Substitutions in an antibody Fv modelled against a Roadblock/LAMTOR2 domain-containing protein

The target was a bacterial Roadblock/LAMTOR2 domain-containing protein: MAKLDQLIREIQTELGADFLYMEVVGSDGLSIAGANLTSLDVAAVAARLTMVVKLAGKVADKLNLGEVEENLITVDKGYSLMHELGDGSYFVVLGLARDAALGVARMLMKDYSEQLWDAIPR

The starting Fv, with heavy (HC) and light (LC) chains each numbered sequentially, was: VH: QVQLVQSGAEMKKPGSSVKVSCKASGGTYSNYIIDWVRQAPGQGLEWMGGIYPVFGITKYAEKFQGRLTITADRATNTAYMELSSLRFEDTAIYYCARVHLSVRKGNRFEYWGQGTLVTVSS VL: DIVMTQSPLSLPVTPGEPASISCRSNQSEDEGFLSLYLNWYLQRPGQSPQVLIYFADYRAPGVPDRFSGSGSGTDFTLKISRVEAEDVGVYYCMQTFQIPHTFGPGTKVDIK

Predicted structure:
């Protein structure tokens, strides 16, 4: 938990003003760690986006498209970027401002994915 | 292969409490949820609640709130349920089940204990 | 609470014949996601339940391909293409979409 919180703070610092929220979410829809600079209800974010991640995974499997690497929702208020961690028992949601450099966010998810997974208590 | 072994049958009087154990063996400690499900004689299955042992987070069906306590000991891979203020209608087989967590394949009761008969009689 | 119903509650079958069990939810909103949380369990006489189908239509490891799940929204079906003697038992659908998780009442499958 302390290591997971530290990694979240590092990502928040790297993104600066582009960072809106980040949640590490179990496949049961429970957020176990995060930071939220918005008025969004974290529980609702976690529950709703868990449905999206599950559906995307099932669609990719049924269509034989391979493993899902990323889910991205682009809206006029920003981005929600989602990446599975490890064996798919957890995923990360990263909320970003609309003018964010999405390439930087993707790089951070790639660079931190293994560390985030390793930091989840087992 | 994970195996769930439950404590033995219990004979209880109305108003007393019962504590049932569920020990996981044949595997290593892992990040999972243990749920409790009961079945009254000749009846269907009823979900009671569960625990996420790594985080100590519990959830209960509202009908059992105040009477049911679910705990876990991570060091021994053992979960417990304690049901207090027992009534005749609490006579049932009590099962523990391990929840497989996956955004890729869905969540399901992958492993079940053998069941523990609790008989409540005067 | 989400109420799951099943039909029929008792299903006498002849070995070699197909069988079909219906499961329905009273959930009216967000029903498009319910299939992601819909499982089927078999409880053989004197045994603990075992998972047959998860994610509405995925077979659990080791489950014969004569078992199939289907459905979407609030309506789901378990089919057995050719019933065998070992298929006797009670079949339950179950949702884990919201707390409390709930089972259907069960469908008892017996040989005629």
């Amino acid at each position: 938990m302390a290591k997971l919180d530290q990694l979240i703070r590092e990502i928040q610092t790297e993104l600066g003003a582009d960072f809106l929220y980040m949640e590490v979410v179990g496949s049961d829809g429970l957020s176990i760690a995060g930071a939220n600079l918005t008025s969004l209800d974290v529980a609702a974010v976690a529950a709703r986006l868990t449905m999206v991640v599950k559906l995307a995974g099932k669609v990719a499997d049924k269509l034989n498209l391979g493993e899902v690497e990323e889910n991205l929702i682009t809206v006029d208020k920003g981005y929600s970027l989602m990446h599975e961690l490890g064996d798919g028992s957890y995923f990360v949601v990263l909320g970003l401002a609309r003018d964010a450099a999405l390439g930087v966010a993707r790089m951070l998810m790639k660079d931190y994915s293994e560390q985030l997974w390793d930091a989840i208590p087992r | 292969q994970v195996q769930l072994v439950q404590s033995g049958a219990e004979m209880k009087k109305p108003g007393s409490s019962v504590k049932v154990s569920c020990k996981a063996s044949g595997g290593t400690y892992s990040n999972y949820i243990i749920d409790w499900v009961r079945q009254a004689p000749g009846q269907g299955l009823e979900w009671m609640g569960g625990i996420y042992p790594v985080f100590g987070i519990t959830k209960y069906a509202e009908k059992f709130q105040g009477r049911l306590t679910i705990t876990a000991d991570r060091a021994t891979n053992t979960a417990y349920m304690e049901l207090s203020s027992l009534r005749f209608e609490d006579t049932a087989i009590y099962y523990c089940a391990r929840v497989h967590l996956s955004v890729r394949k869905g969540n399901r009761f992958e492993y079940w204990g053998q069941g523990t008969l609790v008989t409540v009689s005067s | 609470d989400i109420v799951m119903t099943q039909s029929p509650l008792s299903l006498p079958v002849t070995p070699g014949e197909p069988a079909s069990i219906s499961c329905r939810s009273n959930q009216s909103e967000d029903e498009g996601f319910l299939s992601l949380y819909l499982n089927w369990y078999l409880q053989r006489p004197g045994q603990s339940p075992q998972v047959l189908i998860y994610f509405a239509d995925y077979r659990a490891p080791g489950v014969p391909d004569r078992f199939s799940g289907s459905g979407s929204g609030t309506d789901f079906t378990l089919k057995i293409s050719r019933v065998e003697a070992e298929d006797v038992g009670v079949y339950y659908c179950m949702q884990t979409f919201q707390i409390p998780h709930t089972f259907g009442p069960g469908t008892k499958v017996d040989i005629k």

All structures and outcomes described here were computed, and none was measured.

The first mutant carried LC Y37W, at a CDR-L1 tyrosine that lay against target Met51 and Lys54 (residues without a chain label are the target's). With it in place, predicted engagement was worse than for the starting Fv, which remained the working design. The tryptophan kept Lys54 and reached Asp28 and Thr50 but ceded Met51 to LC Leu36, suggesting that the larger ring fitted this helix less well.

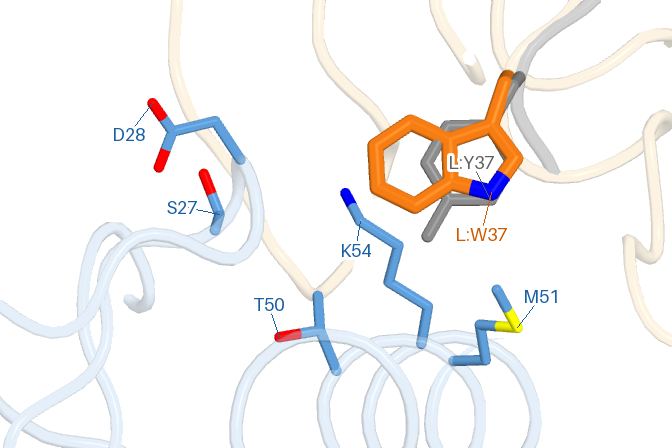
LC Y37W beside Asp28, Thr50, Met51 and Lys54, with the old side chain gray, the new one orange and target residues blue. Dashes in these pictures mark polar contacts in a single prediction; the text counts only contacts that most of the models share.

HC V54L with LC L36P/Y37S replaced residues that touched, respectively, Pro121 and Arg122, Lys54 and Leu55, and Met51 and Lys54. Next to the working design, this mutant was predicted to bind far worse. The proline still met the helix, but the leucine and serine only grazed the target, and the salt bridge from LC Asp30 to Arg48 disappeared. Adding proline while removing an aromatic ring may have disturbed CDR-L1.

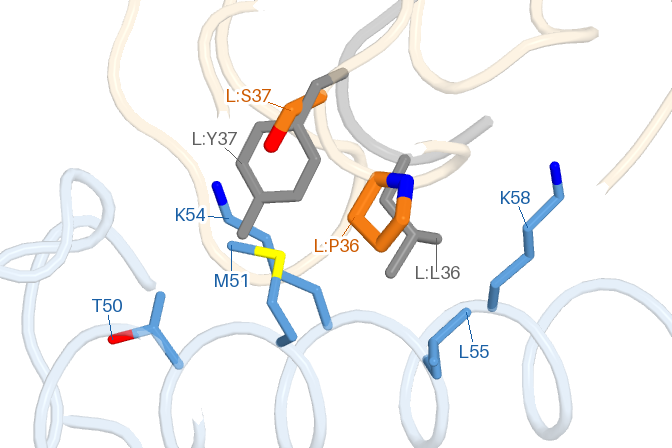
LC L36P/Y37S beside Met51, Lys54 and Leu55.

HC Y29F removed the hydroxyl from a CDR-H1 tyrosine that only brushed Arg122. Computed binding held steady, and the substitution was not retained. The phenylalanine made no lasting contact, consistent with a peripheral position.

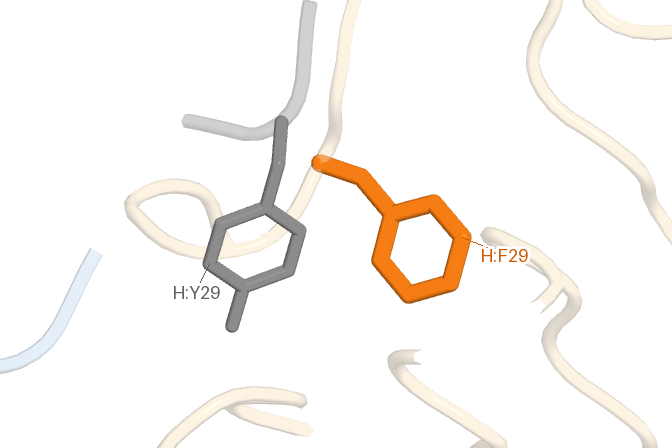
HC Y29F, with the old binder laid onto the new pose and no target residue close enough to draw.

In HC I33H with LC F33I/Y58H, the original isoleucine touched Asp28, the phenylalanine Met51, and the tyrosine Lys58, Asp61 and Lys62. When these substitutions were applied, predicted binding fell sharply. HC His33 made no stable contact, while LC Ile33 kept Met51. LC His58 preserved a hydrogen bond to Asp61 but packed only against Lys58, which lost its salt bridge to LC Asp57. Thinner packing on both chains may have been responsible.

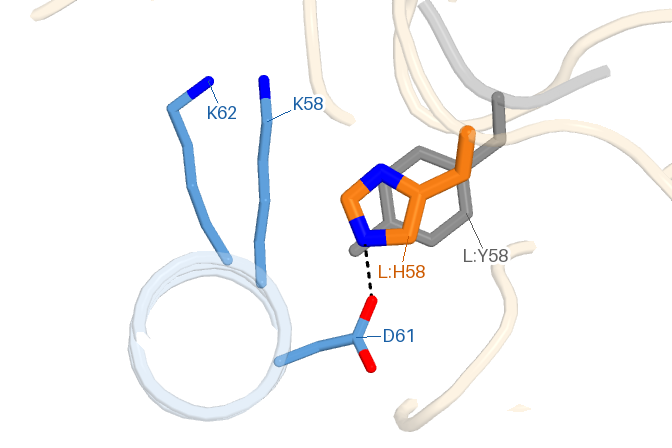
LC Y58H beside Lys58, Asp61 and Lys62.

HC N31D/F55Y with LC D30F altered an asparagine at the interface edge, a phenylalanine resting on Ile32 and Pro121, and the aspartate paired with Arg48. In simulations, the mutant was predicted to bind about as favorably as the working design, which was kept. HC Asp31 reached Arg122, HC Tyr55 retained both contacts, and LC Phe30 lay against Arg48 and Met51. New packing may have offset the loss of the salt bridge and of a hydrogen bond from HC Arg74 to Arg122.

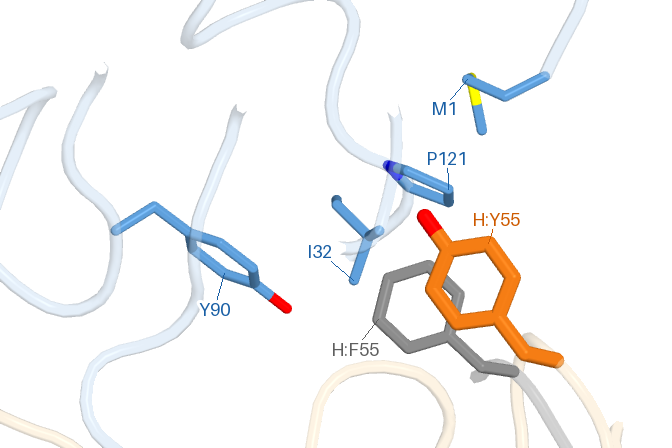
HC F55Y beside Met1, Ile32, Tyr90 and Pro121.

HC Y29Q again replaced the tyrosine that skimmed Arg122. Following this substitution, the Fv was predicted to bind about as strongly as before, and the working design was unchanged. The glutamine had no persistent partner, so the ring appeared dispensable.

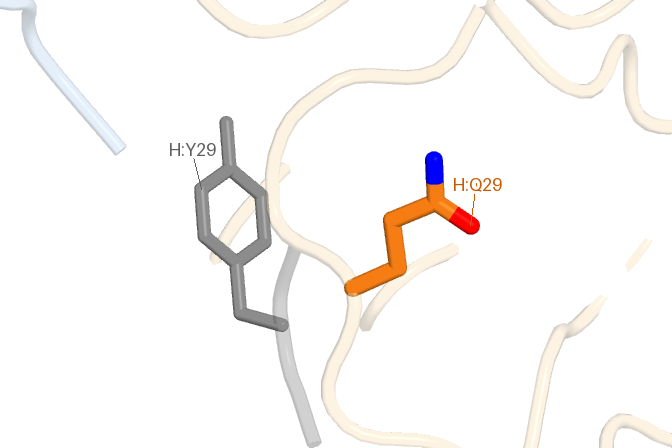
HC Y29Q, with the old binder laid onto the new pose and no target residue within drawing range.

HC Y29Q/S102L with LC D57E combined that substitution with changes to a CDR-H3 serine, whose backbone bonded to Ser27, and a CDR-L2 aspartate paired with Lys58 and Lys62. With these in place, modelled engagement was far worse. LC Glu57 kept both salt bridges, but HC Leu102 lost the Ser27 bond, and neighboring HC Val103 lost packing against Glu84 and Gly88. Since HC Y29Q alone had been neutral, displacement of CDR-H3 by the bulkier leucine was a plausible cause.

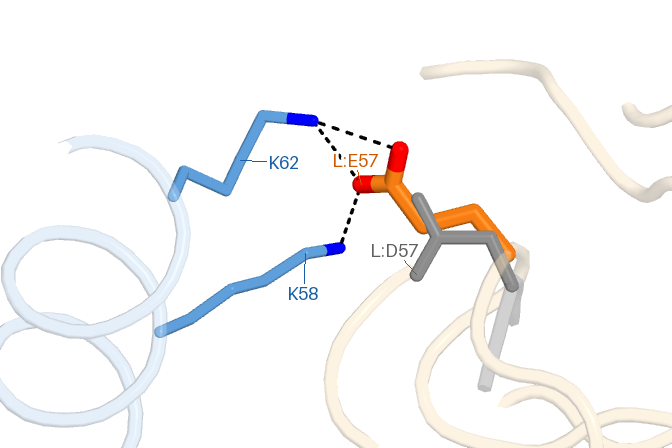
LC D57E beside Lys58 and Lys62.

HC L101R/V103H with LC F97V changed a loosely engaged leucine, a valine nestled among Ser27, Val53, Lys54, Glu84, Gly88 and Phe91, and a CDR-L3 phenylalanine on Met51. Relative to the working design, the mutant was predicted to bind worse. HC Arg101 gained a hydrogen bond to Tyr90, but HC His103 lost Lys54 and LC Val97 scarcely reached Met51. A polar ring in a partly hydrophobic pocket and reduced cover of the methionine could both have contributed.

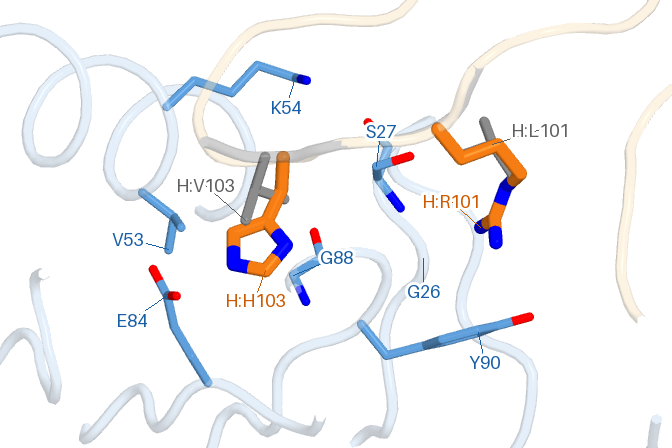
HC L101R/V103H beside Ser27, Val53, Glu84, Gly88 and Tyr90.

HC S102N/N107S with LC F33Y replaced two CDR-H3 residues hydrogen-bonded to Ser27 and a phenylalanine on Met51. For this mutant, computed binding was lower. HC Asn102 kept its backbone bond and added a bond to Asp87, but the shorter HC Ser107 no longer bonded to Ser27, and LC Tyr33 left Met51. These losses probably outweighed the gain.

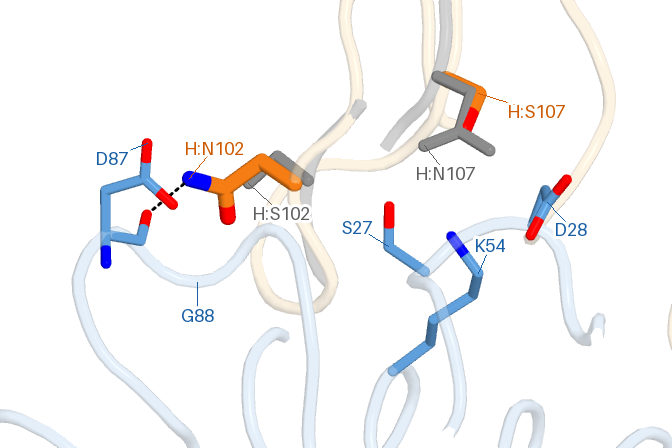
HC S102N/N107S beside Ser27, Lys54 and Asp87.

HC F55L with LC F55M/Y58V removed the aromatic rings that met, respectively, Ile32 and Pro121, Lys54 and Lys58, and Lys58, Asp61 and Lys62. Once they were replaced, predicted binding went down. HC Leu55 kept its partners, whereas LC Met55 lost Lys54 and LC Val58 had no stable contact. The CDR-L2 rings may have offered broad surfaces for the lysine side chains, and valine could not hydrogen-bond to Asp61.

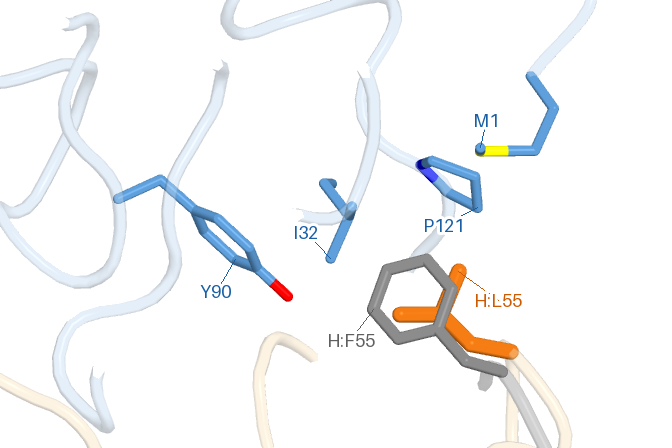
HC F55L beside Met1, Ile32, Tyr90 and Pro121.

HC Y52R/F55Y/K105S changed a CDR-H2 tyrosine bonded to Tyr90, the phenylalanine on Ile32 and Pro121, and a CDR-H3 lysine without a regular partner. In simulations, this mutant was predicted to bind more favorably, and it became the working design. HC Arg52 kept the Tyr90 bond, touched Leu30 and formed a salt bridge with Asp28. HC Tyr55 added contact with Met1 and hydrogen bonds to Tyr90 and the Pro121 backbone, while HC Ser105 stayed unengaged. Charge pairing with Asp28 was a likely contributor, although none of the three substitutions was tested alone.

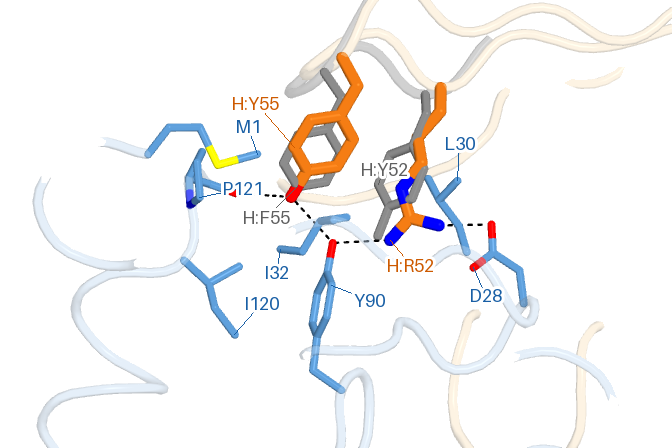
HC Y52R/F55Y beside Met1, Asp28, Leu30, Tyr90 and Pro121.

HC N31D/V103L with LC A56G altered an asparagine that now touched Tyr90 and Arg122, the pocket valine, and an alanine with no lasting contact. Following these substitutions, the Fv was predicted to bind more strongly, and all three were carried forward. HC Leu103 kept the valine's contacts, including its backbone bond with Gly88, and extended to Tyr90. HC Asp31 still bonded to Tyr90, and LC Gly56 grazed Lys58. Leucine may have filled the pocket more completely, though its share could not be separated.

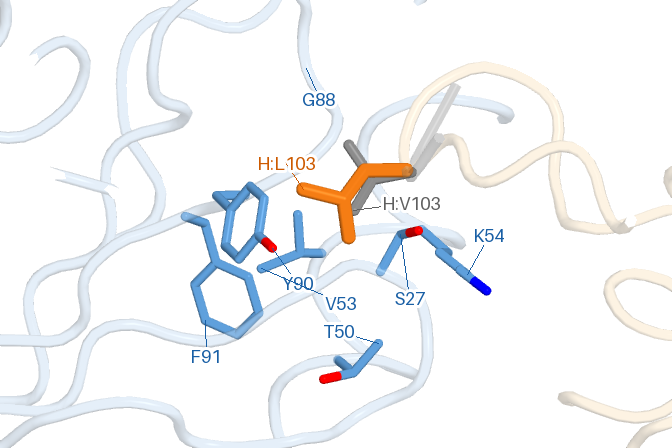
HC V103L beside Ser27, Val53, Lys54, Gly88, Tyr90 and Phe91.

HC L101V with LC S35T/L36G replaced two marginally engaged residues and the CDR-L1 leucine lying across Lys54, Leu55 and Lys58. With these in place, predicted engagement was far worse than for the working design. HC Val101 gained contacts with Ser27 and Asp28, and LC Thr35 remained marginal, but LC Gly36 only brushed Leu55. Glycine probably left a gap against the helix and loosened the loop.

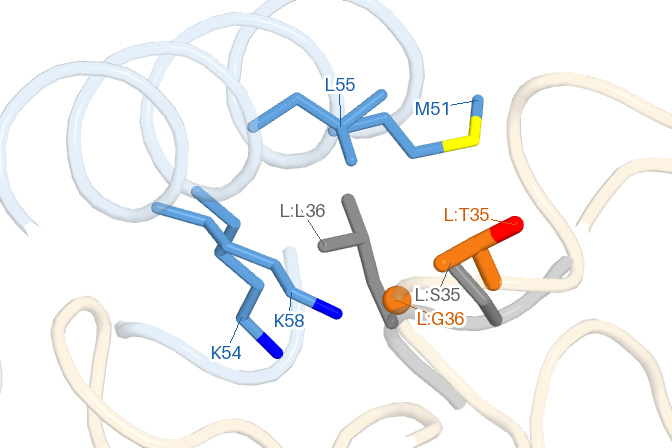
LC S35T/L36G beside Met51, Lys54, Leu55 and Lys58.

HC L101P with LC F33W/G56P changed the leucine near Ser27, the phenylalanine now on Met51 and Leu55, and the glycine near Lys58. Compared with the working design, the mutant was expected to bind worse. HC Pro101 gained a backbone bond to Ser27 as HC Ser102 lost its own, LC Trp33 gave up Leu55, and LC Pro56 stayed peripheral. The prolines may have constrained their loops, or the larger ring may have fitted poorly.

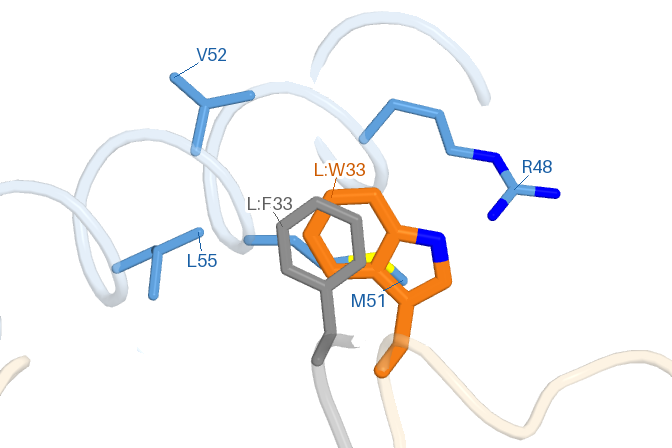
LC F33W beside Arg48, Met51, Val52 and Leu55.

HC F109I replaced a CDR-H3 phenylalanine that had no sustained contact with the target. For this substitution, computed binding was higher, and it entered the working design. The isoleucine was likewise unengaged. Elsewhere, HC Leu103 exchanged Glu84 for Ser89, and HC Tyr55 lost its hydrogen bond to Pro121. These contacts did not explain the gain, which may have arisen indirectly through loop shape.

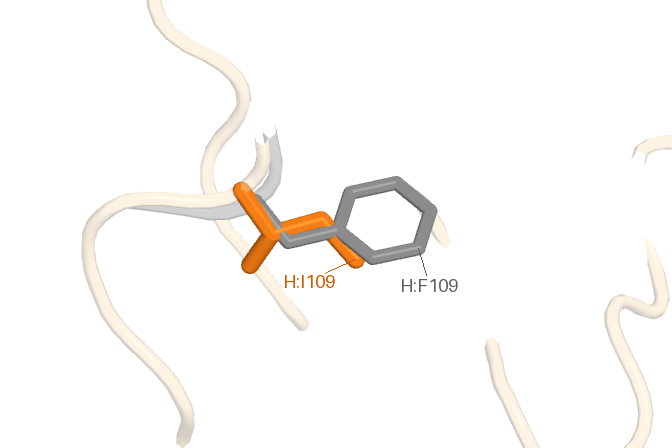
HC F109I, with no target residue near enough to draw.

HC Y55W/S102A/L103I changed the tyrosine touching Met1, Ile32, Tyr90 and Pro121, the serine bonded to Ser27, and the pocket leucine. When these were applied, predicted binding dropped steeply. HC Trp55 and HC Ala102 preserved their contacts. HC Ile103 gained Glu84 and a backbone bond to Lys54 but lost Ser89 and Tyr90, while LC Tyr37 slipped off Met51. Altered pocket fit may have contributed, although the contacts explained so large a fall only in part.

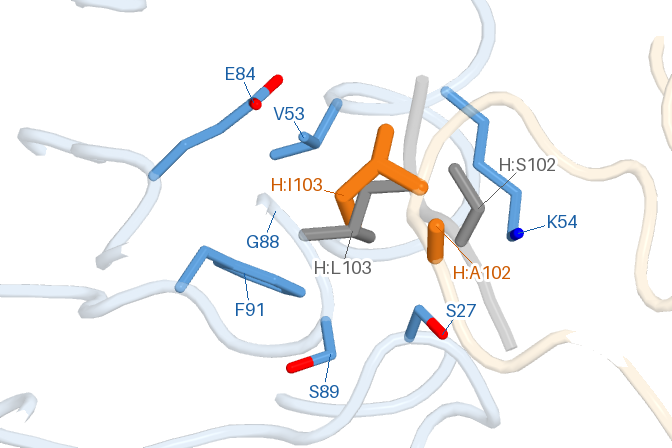
HC S102A/L103I beside Ser27, Val53, Lys54, Glu84, Gly88 and Phe91.

The best design overall carried HC N31D/Y52R/F55Y/V103L/K105S/F109I and LC A56G. It had a confidently modelled interface and was predicted to bind far better than the starting Fv. Its sequence was: VH: QVQLVQSGAEMKKPGSSVKVSCKASGGTYSDYIIDWVRQAPGQGLEWMGGIRPVYGITKYAEKFQGRLTITADRATNTAYMELSSLRFEDTAIYYCARVHLSLRSGNRIEYWGQGTLVTVSS VL: DIVMTQSPLSLPVTPGEPASISCRSNQSEDEGFLSLYLNWYLQRPGQSPQVLIYFGDYRAPGVPDRFSGSGSGTDFTLKISRVEAEDVGVYYCMQTFQIPHTFGPGTKVDIK

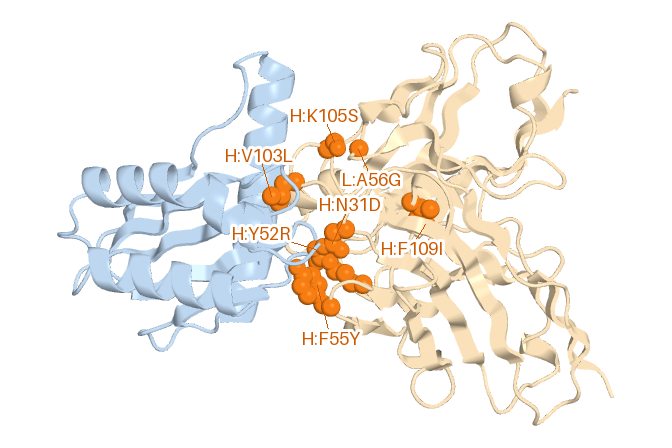
The whole final complex, with the target pale blue, the binder pale orange and side chains that differ from the start as orange spheres.

Taken together, the predictions favored an aliphatic anchor at HC 103, leucine in the best design, seated by Val53, Tyr90 and Phe91. Around it, HC Ser102 and HC Asn107 hydrogen-bonded to Ser27, and HC Arg104 paired with Glu84. The predictions also favored HC Arg52 opposite Asp28, hydrogen-bonding partners for Tyr90 at HC 31 and HC 55, and isoleucine at the noncontacting HC 109. The target helix was best served by hydrophobic cover from LC Phe33, LC Leu36, LC Tyr37, LC Phe55, LC Tyr58 and LC Phe97, with LC Asp57 facing Lys58 and Lys62. HC 29 tolerated both replacements. The predictions disfavored tryptophan at LC 37 and, with less certainty because substitutions came in groups, smaller side chains over the helix, added loop prolines, histidine or isoleucine at HC 103, and changes that broke hydrogen bonds to Ser27.